# A nanobody against a HicB-like antitoxin domain

The site on this HicB-like antitoxin domain protein from Rhodospirillales poses a mixed chemical problem. Small nonpolar residues and exposed backbone lie between patches of acidic side chains, so a binder must cover a greasy surface while compensating the polar groups it strips of water.

Target sequence: MNYTYAVVIETDDLGGFSAFFPDLPGCVGAGDSVEACFQDALDALALHLAGMIEDGDSLPAPTPLSDVEVDPDIQVAAILLASVPVTGRTMRVNITMDATLVAAIDGVTSNRSAWLADAALRALRSNR

Starting nanobody: QVQLVESGGGLVQPGGSLRLSCAASGFTIDSYFMYWVRQAPGKGPEWLSHMLPFGRSKKYTDSVKGRFTISRDNAKNTLYLQMNSLKPDDTAVYYCVASEGSLRGGAYWGQGTQVTVSS

This is the structural model for those sequences.
Amino acid sequence: MNYTYAVVIETDDLGGFSAFFPDLPGCVGAGDSVEACFQDALDALALHLAGMIEDGDSLPAPTPLSDVEVDPDIQVAAILLASVPVTGRTMRVNITMDATLVAAIDGVTSNRSAWLADAALRALRSNR
Amino acid sequence: QVQLVESGGGLVQPGGSLRLSCAASGFTIDSYFMYWVRQAPGKGPEWLSHMLPFGRSKKYTDSVKGRFTISRDNAKNTLYLQMNSLKPDDTAVYYCVASEGSLRGGAYWGQGTQVTVSS
Repeated sequence: MNYTYAVVIETDDLGGFSAFFPDLPGCVGAGDSVEACFQDALDALALHLAGMIEDGDSLPAPTPLSDVEVDPDIQVAAILLASVPVTGRTMRVNITMDATLVAAIDGVTSNRSAWLADAALRALRSNR
Repeated sequence: QVQLVESGGGLVQPGGSLRLSCAASGFTIDSYFMYWVRQAPGKGPEWLSHMLPFGRSKKYTDSVKGRFTISRDNAKNTLYLQMNSLKPDDTAVYYCVASEGSLRGGAYWGQGTQVTVSS
């Protein structure tokens, strides 16, 4: 499932860049270019959200870009939307399903569980 | 072996000051994201401040901005938190944390040092 949060990328006095997420204190990135810094921030975001989910914490509601407030002393290089896929820990689930449907699924995949998880994710995205 | 050891906590009156230290071993703090986090009784952990690798940038939560200062001494491999104008609401266990970008995954935590602000 994809989660999207605003990230603020700042310039520093040494010609480098830093990133922070207003909604996710402690999730940060750094780099020698805006692009490298943004990529580092995406990696950190995925790790941070996965950790929160593993710990059973609620994810904060994202602040809209138009509402992001930045300290006037900060040199902002960019304010961007960072979107990452986050997969939770797997758990065993027992389900009952039409046997004909199960056979059809097995006909197109060698991994029933992976196929079903992907189909569920696609269905969830369609309902947004 | 990675270790972070906090010290400098104690009892202080409102309006007082304390300087917390975090001695690191097994890694060089200059190349990590370094953090101060506190946990008050009955509450979850609260991020206070962080410092980027190589001293590039510092950030503070609003409730401590202007009162707390994060700094480091690379020669001593030590992170500091200077806490001024302390309030009873600052009473908590204070943790030093090192990470590669997230407090919630792959982070190393110290044992904490108690700070009590009381009349």

All structures and outcomes here are computed, and none has been tested experimentally. Residues are numbered sequentially along each chain, not by an antibody scheme. Each trial edits the template, meaning the best nanobody so far.

## The CDR2 and CDR3 loops

Trial 1 changes glycine 101 to serine in CDR3, where the glycine forms a backbone-to-backbone hydrogen bond with the target's Val28. Relative to the template, the edit is predicted to weaken the association. The serine only grazes the target's Val28, Ala44 and Leu47, and the bond is gone. A side chain probably makes this close approach less comfortable, so glycine stays.

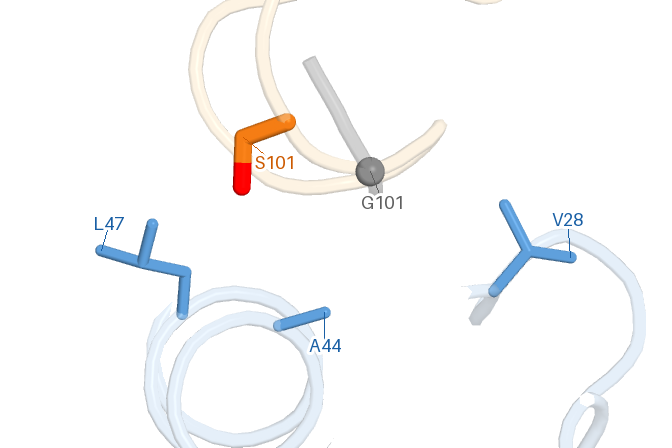
Glycine 101 to serine beside the target's Val28, Ala44 and Leu47, with the old residue gray, the new one orange and the target blue. These views use one predicted model apiece and draw its polar contacts as dashes; the text goes by what most predictions agree on, which may be fewer bonds.

Trial 2 changes phenylalanine 54 to glycine in CDR2, where the ring only brushes the target's Leu14. As far as binding goes, the edit is predicted to be beneficial. The glycine makes no lasting contact, so contacts do not explain the gain, though shedding an underused ring may let the loop turn more easily. Gly54 joins the template.

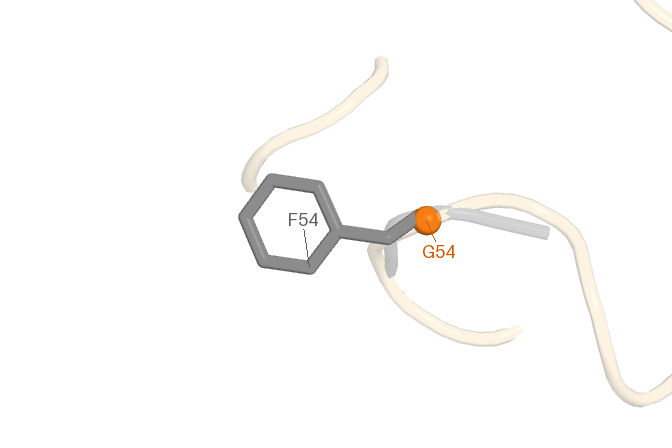
Phenylalanine 54 to glycine, with no target residue near enough to draw.

Trial 3 changes lysine 59 to asparagine and arginine 104 to isoleucine. In CDR2, Lys59 forms a salt bridge with the target's Glu10 and rests on Phe20. In CDR3, Arg104 lies along the target's His48, Gly51 and Met52 and pairs with Asp55 and Asp57. The variant's affinity is estimated to be far lower than the template's, and no reliable binding mode emerges. Losing positive charge at both acidic flanks is a plausible cause, but the edits cannot be separated.

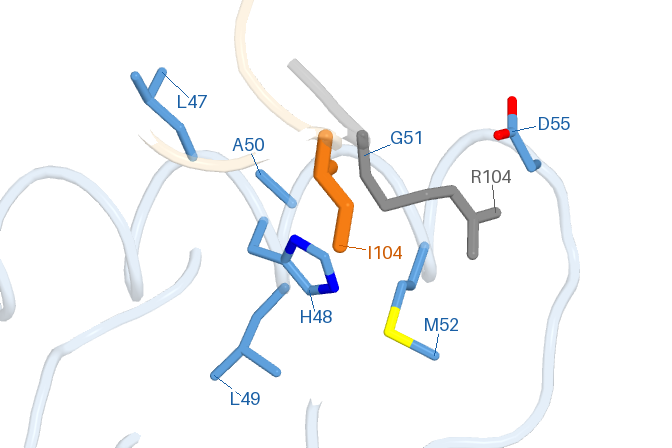
Arginine 104 to isoleucine, overlaid on the earlier pose near the target's His48, Gly51, Met52 and Asp55.

Trial 4 changes leucine 52 to tyrosine and arginine 104 to asparagine. Leu52, in CDR2, touches the target's Ser18 and Ala30, while Arg104 holds the aspartates. Together the edits are predicted to weaken the association greatly. The tyrosine contacts the target's Ser18, Ala19 and Val28 and bonds to the Ala19 backbone. The asparagine meets the target's Gly51 and bonds to the His48 backbone. These neutral bonds may be poor substitutes for the lost salt bridges, although the tyrosine's bulk could also be costly.

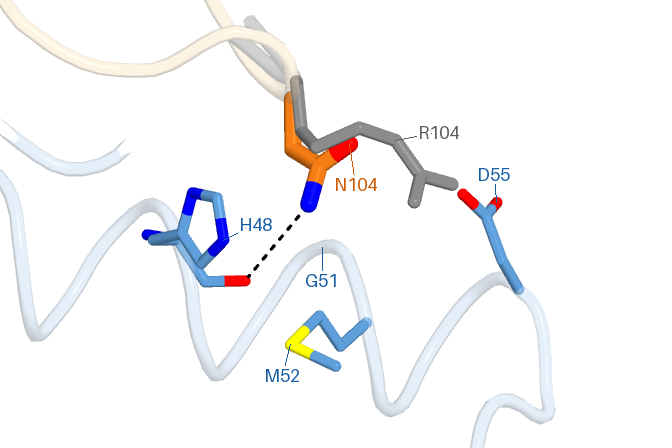
Arginine 104 to asparagine near the target's His48, Gly51, Met52 and Asp55, with the old binder overlaid on the new pose.

## The strand face and its surroundings

Trial 5 changes phenylalanine 33 to tyrosine and leucine 52 to alanine. Phe33, in CDR1, covers the target's Val28, Gly29 and Ala30, next to Leu52 on Ser18 and Ala30. For binding, the pair is predicted to be detrimental. The alanine loses touch with the target, while the tyrosine hydrogen-bonds to the target's Asp40 and the backbone of Gly29 and Ala30. The new bonds may not repay the cost of burying a hydroxyl, though either edit could be responsible.

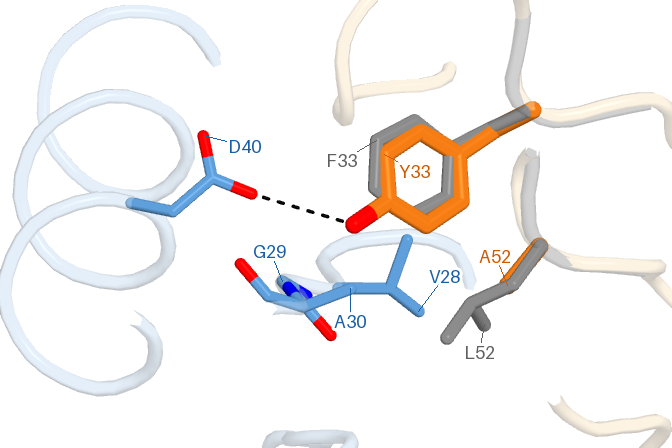
Phenylalanine 33 to tyrosine and leucine 52 to alanine by the target's Val28, Gly29, Ala30 and Asp40, with the old binder overlaid on the new pose.

Trial 6 changes serine 31 to arginine and phenylalanine 33 to tryptophan. Ser31, also in CDR1, has no stable contact, and Phe33 covers the strand. Estimated affinity falls far below the template's. The arginine finds no partner, and the tryptophan keeps the target's Val28 and Gly29 but loses Ala30. The larger ring may fit poorly, but its effect is not isolated.

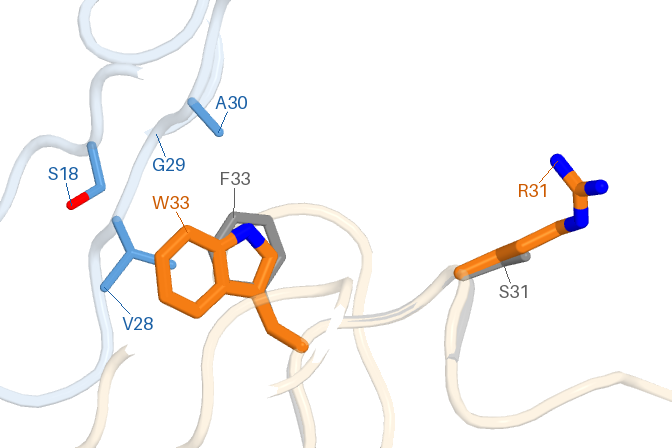
Phenylalanine 33 to tryptophan and serine 31 to arginine, with the target's Ser18, Val28, Gly29 and Ala30 and the old binder overlaid on the new pose.

Trial 7 changes serine 57 to arginine, glycine 101 to serine, leucine 103 to phenylalanine and arginine 104 to lysine. Ser57 skims the target's Ser18, Gly101 and Leu103 bond backbone to backbone with Val28 and Gly26, and Arg104 holds the aspartates. The set is predicted to weaken the association sharply. Yet both backbone bonds survive, Lys104 keeps the salt bridges, Arg57 pairs with the target's Glu10, and Phe103 reaches His48. The binder's Phe33 slips off Ala30, but the contacts hardly explain so large a loss.

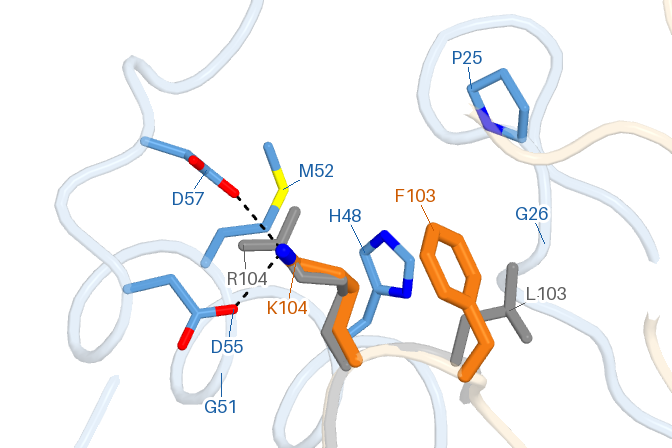
Arginine 104 to lysine and leucine 103 to phenylalanine near the target's Gly26, His48, Asp55 and Asp57.

Trial 8 changes phenylalanine 33 to aspartate and arginine 104 to serine, replacing the ring on the target's Val28 and the partner of its Asp55 and Asp57. For binding, this is predicted to be severely detrimental, and the model finds no dependable pose. Placing a carboxylate on a nonpolar patch and removing a positive charge from an acidic one could each contribute.

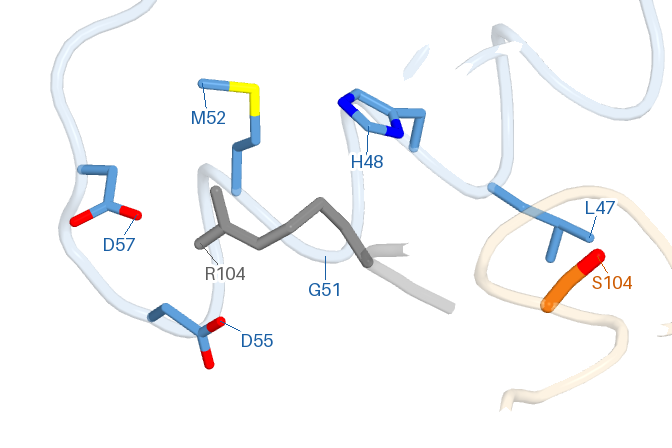
Arginine 104 to serine, overlaid on the earlier pose near the target's His48, Met52, Asp55 and Asp57.

Trial 9 changes leucine 52 to alanine alone, trimming the side chain that touches the target's Ser18 and Ala30. Estimated affinity is close to the template's. The alanine just reaches Ser18, and the binder's Ser57 gains a hydrogen bond to the target's Glu10. Leucine's packing seems dispensable, which points to the tyrosine as the likelier liability in trial 5. The template is unchanged.

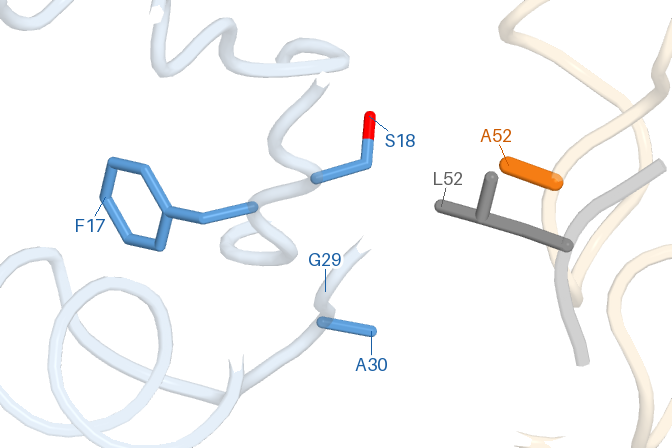
Leucine 52 to alanine beside the target's Phe17, Ser18, Gly29 and Ala30.

## The helical side of the site

Trial 10 changes leucine 52 to serine, lysine 58 to isoleucine, glutamate 100 to arginine and glycine 105 to arginine. Leu52 touches the target's Ser18 and Ala30, Gly105 grazes Leu47, and the other two have no consistent partner. The set is predicted to strengthen the association. Arg105 lies along the target's Leu47 and Gly51, bonds to the Gly51 backbone and forms salt bridges with Glu54 and Asp55. Arg100 and Ser52 touch the target only lightly, and Ile58 stays clear. Extra positive charge facing an acidic helix is an attractive explanation, but no edit is isolated. All four are carried forward.

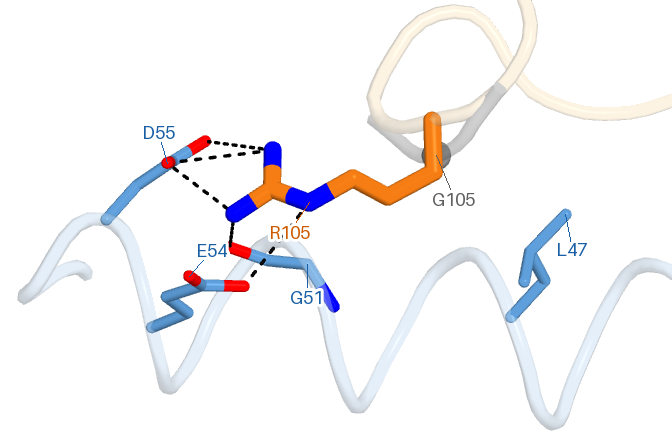
Glycine 105 to arginine against the target's Leu47, Gly51, Glu54 and Asp55.

Trial 11 changes serine 31 to aspartate, at a position with no lasting target contact. For binding, the edit is predicted to be neutral. The aspartate also stays clear, probably too far away for its charge to matter. The template keeps serine.

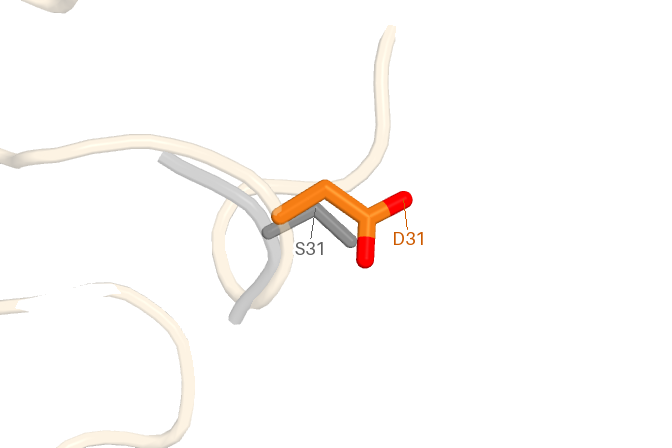
Serine 31 to aspartate, with no target residue within drawing range.

Trial 12 changes histidine 50 to leucine, lysine 59 to histidine, glycine 101 to phenylalanine and arginine 105 to lysine. His50 and Gly101 meet the target's Val28, Lys59 pairs with Glu10, and Arg105 holds Glu54 and Asp55. Estimated affinity is much lower than the template's. Leu50 shifts to the target's Phe20, and Phe101 keeps the backbone bond while pressing on Asp40, Ala44 and Leu47. His59 offers Glu10 only a hydrogen bond, and Lys105 loses Asp55 and the Gly51 backbone bond. Poorer charge pairing and crowding may both contribute.

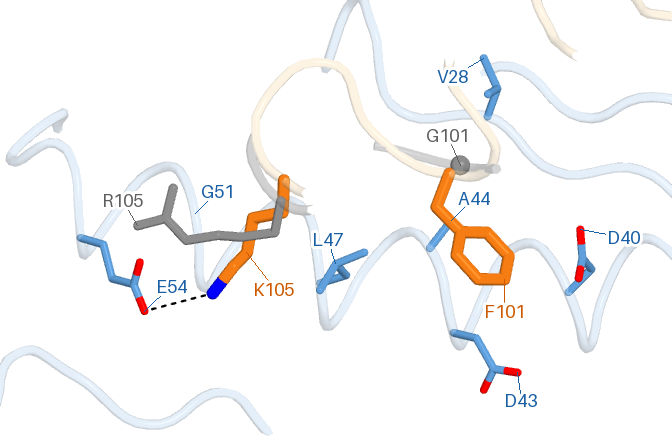
Glycine 101 to phenylalanine and arginine 105 to lysine near the target's Val28, Ala44, Leu47 and Glu54.

## The strand edge and the loop backbones

Trial 13 changes isoleucine 29 to phenylalanine and tyrosine 35 to leucine, both in CDR1. Ile29 makes no stable contact, while Tyr35 rests on the target's Gly26 and bonds to its backbone. The pair is predicted to strengthen the association. Phe29 stays off the target and Leu35 only brushes Gly26, but the binder's other contacts shift. Phe33 trades the target's Ala30 for Ser18, His50 trades Val28 for Phe20, and Ser52 bonds to Asp12 as Arg56 loses its salt bridge there. The gain may come from this reseating, and both edits enter the template.

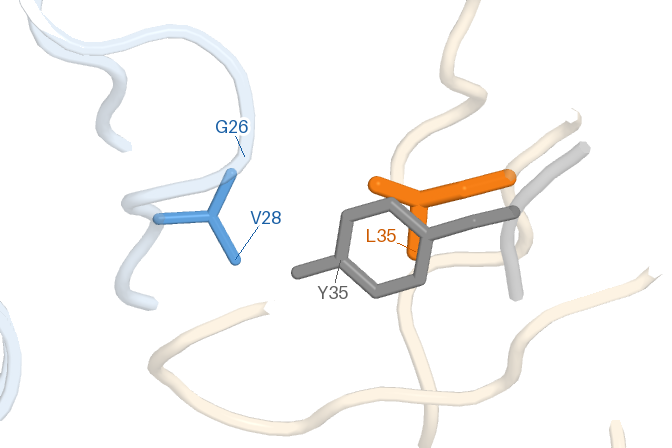
Tyrosine 35 to leucine beside the target's Gly26 and Val28.

Trial 14 changes serine 52 to alanine, removing the hydroxyl that bonds to the target's Asp12. For binding, the edit is predicted to be detrimental. The alanine only skims the target's Ser18, the backbones of the binder's Gly54 and Gly55 release Asp12, and His50 leaves Phe20. Serine appears to organize CDR2 around the carboxylate, so it stays. Alanine was probably harmless in trial 9 because the leucine it replaced offered no such bond.

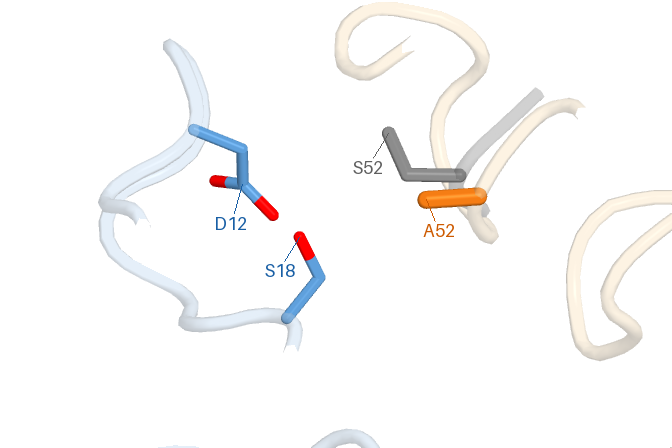
Serine 52 to alanine near the target's Asp12 and Ser18.

Trial 15 changes arginine 56 to glutamate, arginine 100 to asparagine, glycine 101 to serine and serine 102 to threonine. Arg56 bonds through its backbone to the target's Asp12 and pairs with Asp13, while Arg100 grazes Val28 and Asp40. Gly101 bonds to the target's Val28, and Ser102 touches Leu47 and bonds to His48. Estimated affinity is far below the template's, with no convincing pose. Reversing a charge beside aspartates is a likely cost, though CDR3 crowding may add to it.

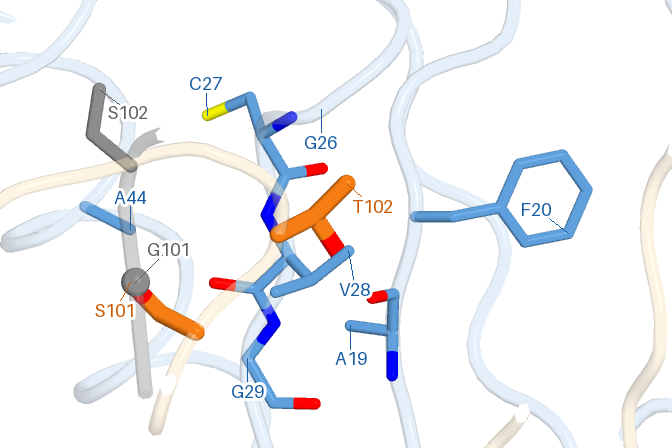
Serine 102 to threonine and glycine 101 to serine, overlaid on the earlier pose near the target's Gly26, Val28 and Ala44.

## What this target wants

The best design comes from trial 13, and its predicted binding is far better than the starting nanobody's, with a confidently modelled interface. It carries Phe29, Leu35, Ser52, Gly54, Ile58, Arg100 and Arg105.

Final nanobody: QVQLVESGGGLVQPGGSLRLSCAASGFTFDSYFMLWVRQAPGKGPEWLSHMSPGGRSIKYTDSVKGRFTISRDNAKNTLYLQMNSLKPDDTAVYYCVASRGSLRRGAYWGQGTQVTVSS

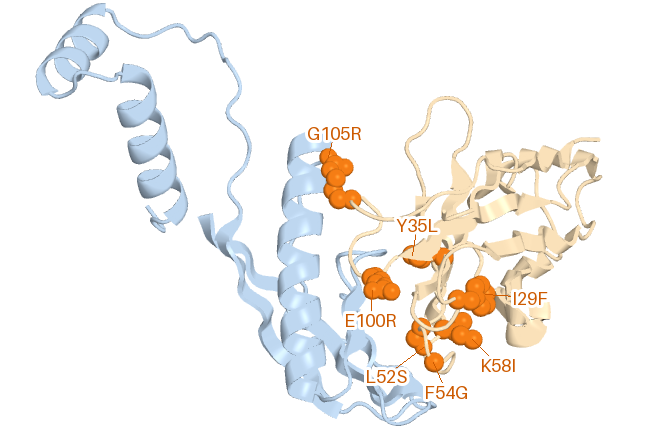
The final complex, with the target pale blue, the binder pale orange and side chains that differ from the start as orange spheres.

The predictions favor long, positive side chains at the acidic flanks. In CDR3, Arg104 serves the target's Asp55 and Asp57, and Arg105 serves Glu54 and Asp55. In CDR2, Arg56 meets the target's Asp13, and Lys59 meets Glu10 and Asp71. Every variant replacing one of these fares much worse, although always alongside other edits.

In the middle, the predictions favor a close fit: Phe33 on the target's Val28 and Gly29, Ser102 at His48, and the backbones of Gly101 and Leu103 bonded to Val28 and Gly26. Around the target's Asp12, they favor a small hydrogen-bond donor at binder position 52, backed by the loop backbone from Gly54 to Arg56.

The models argue against a side chain at binder position 101, loss of the Ser52 hydroxyl and, less certainly, a larger or more polar residue at 33. Extra contacts alone are a poor guide, since several variants gain them and still lose predicted affinity.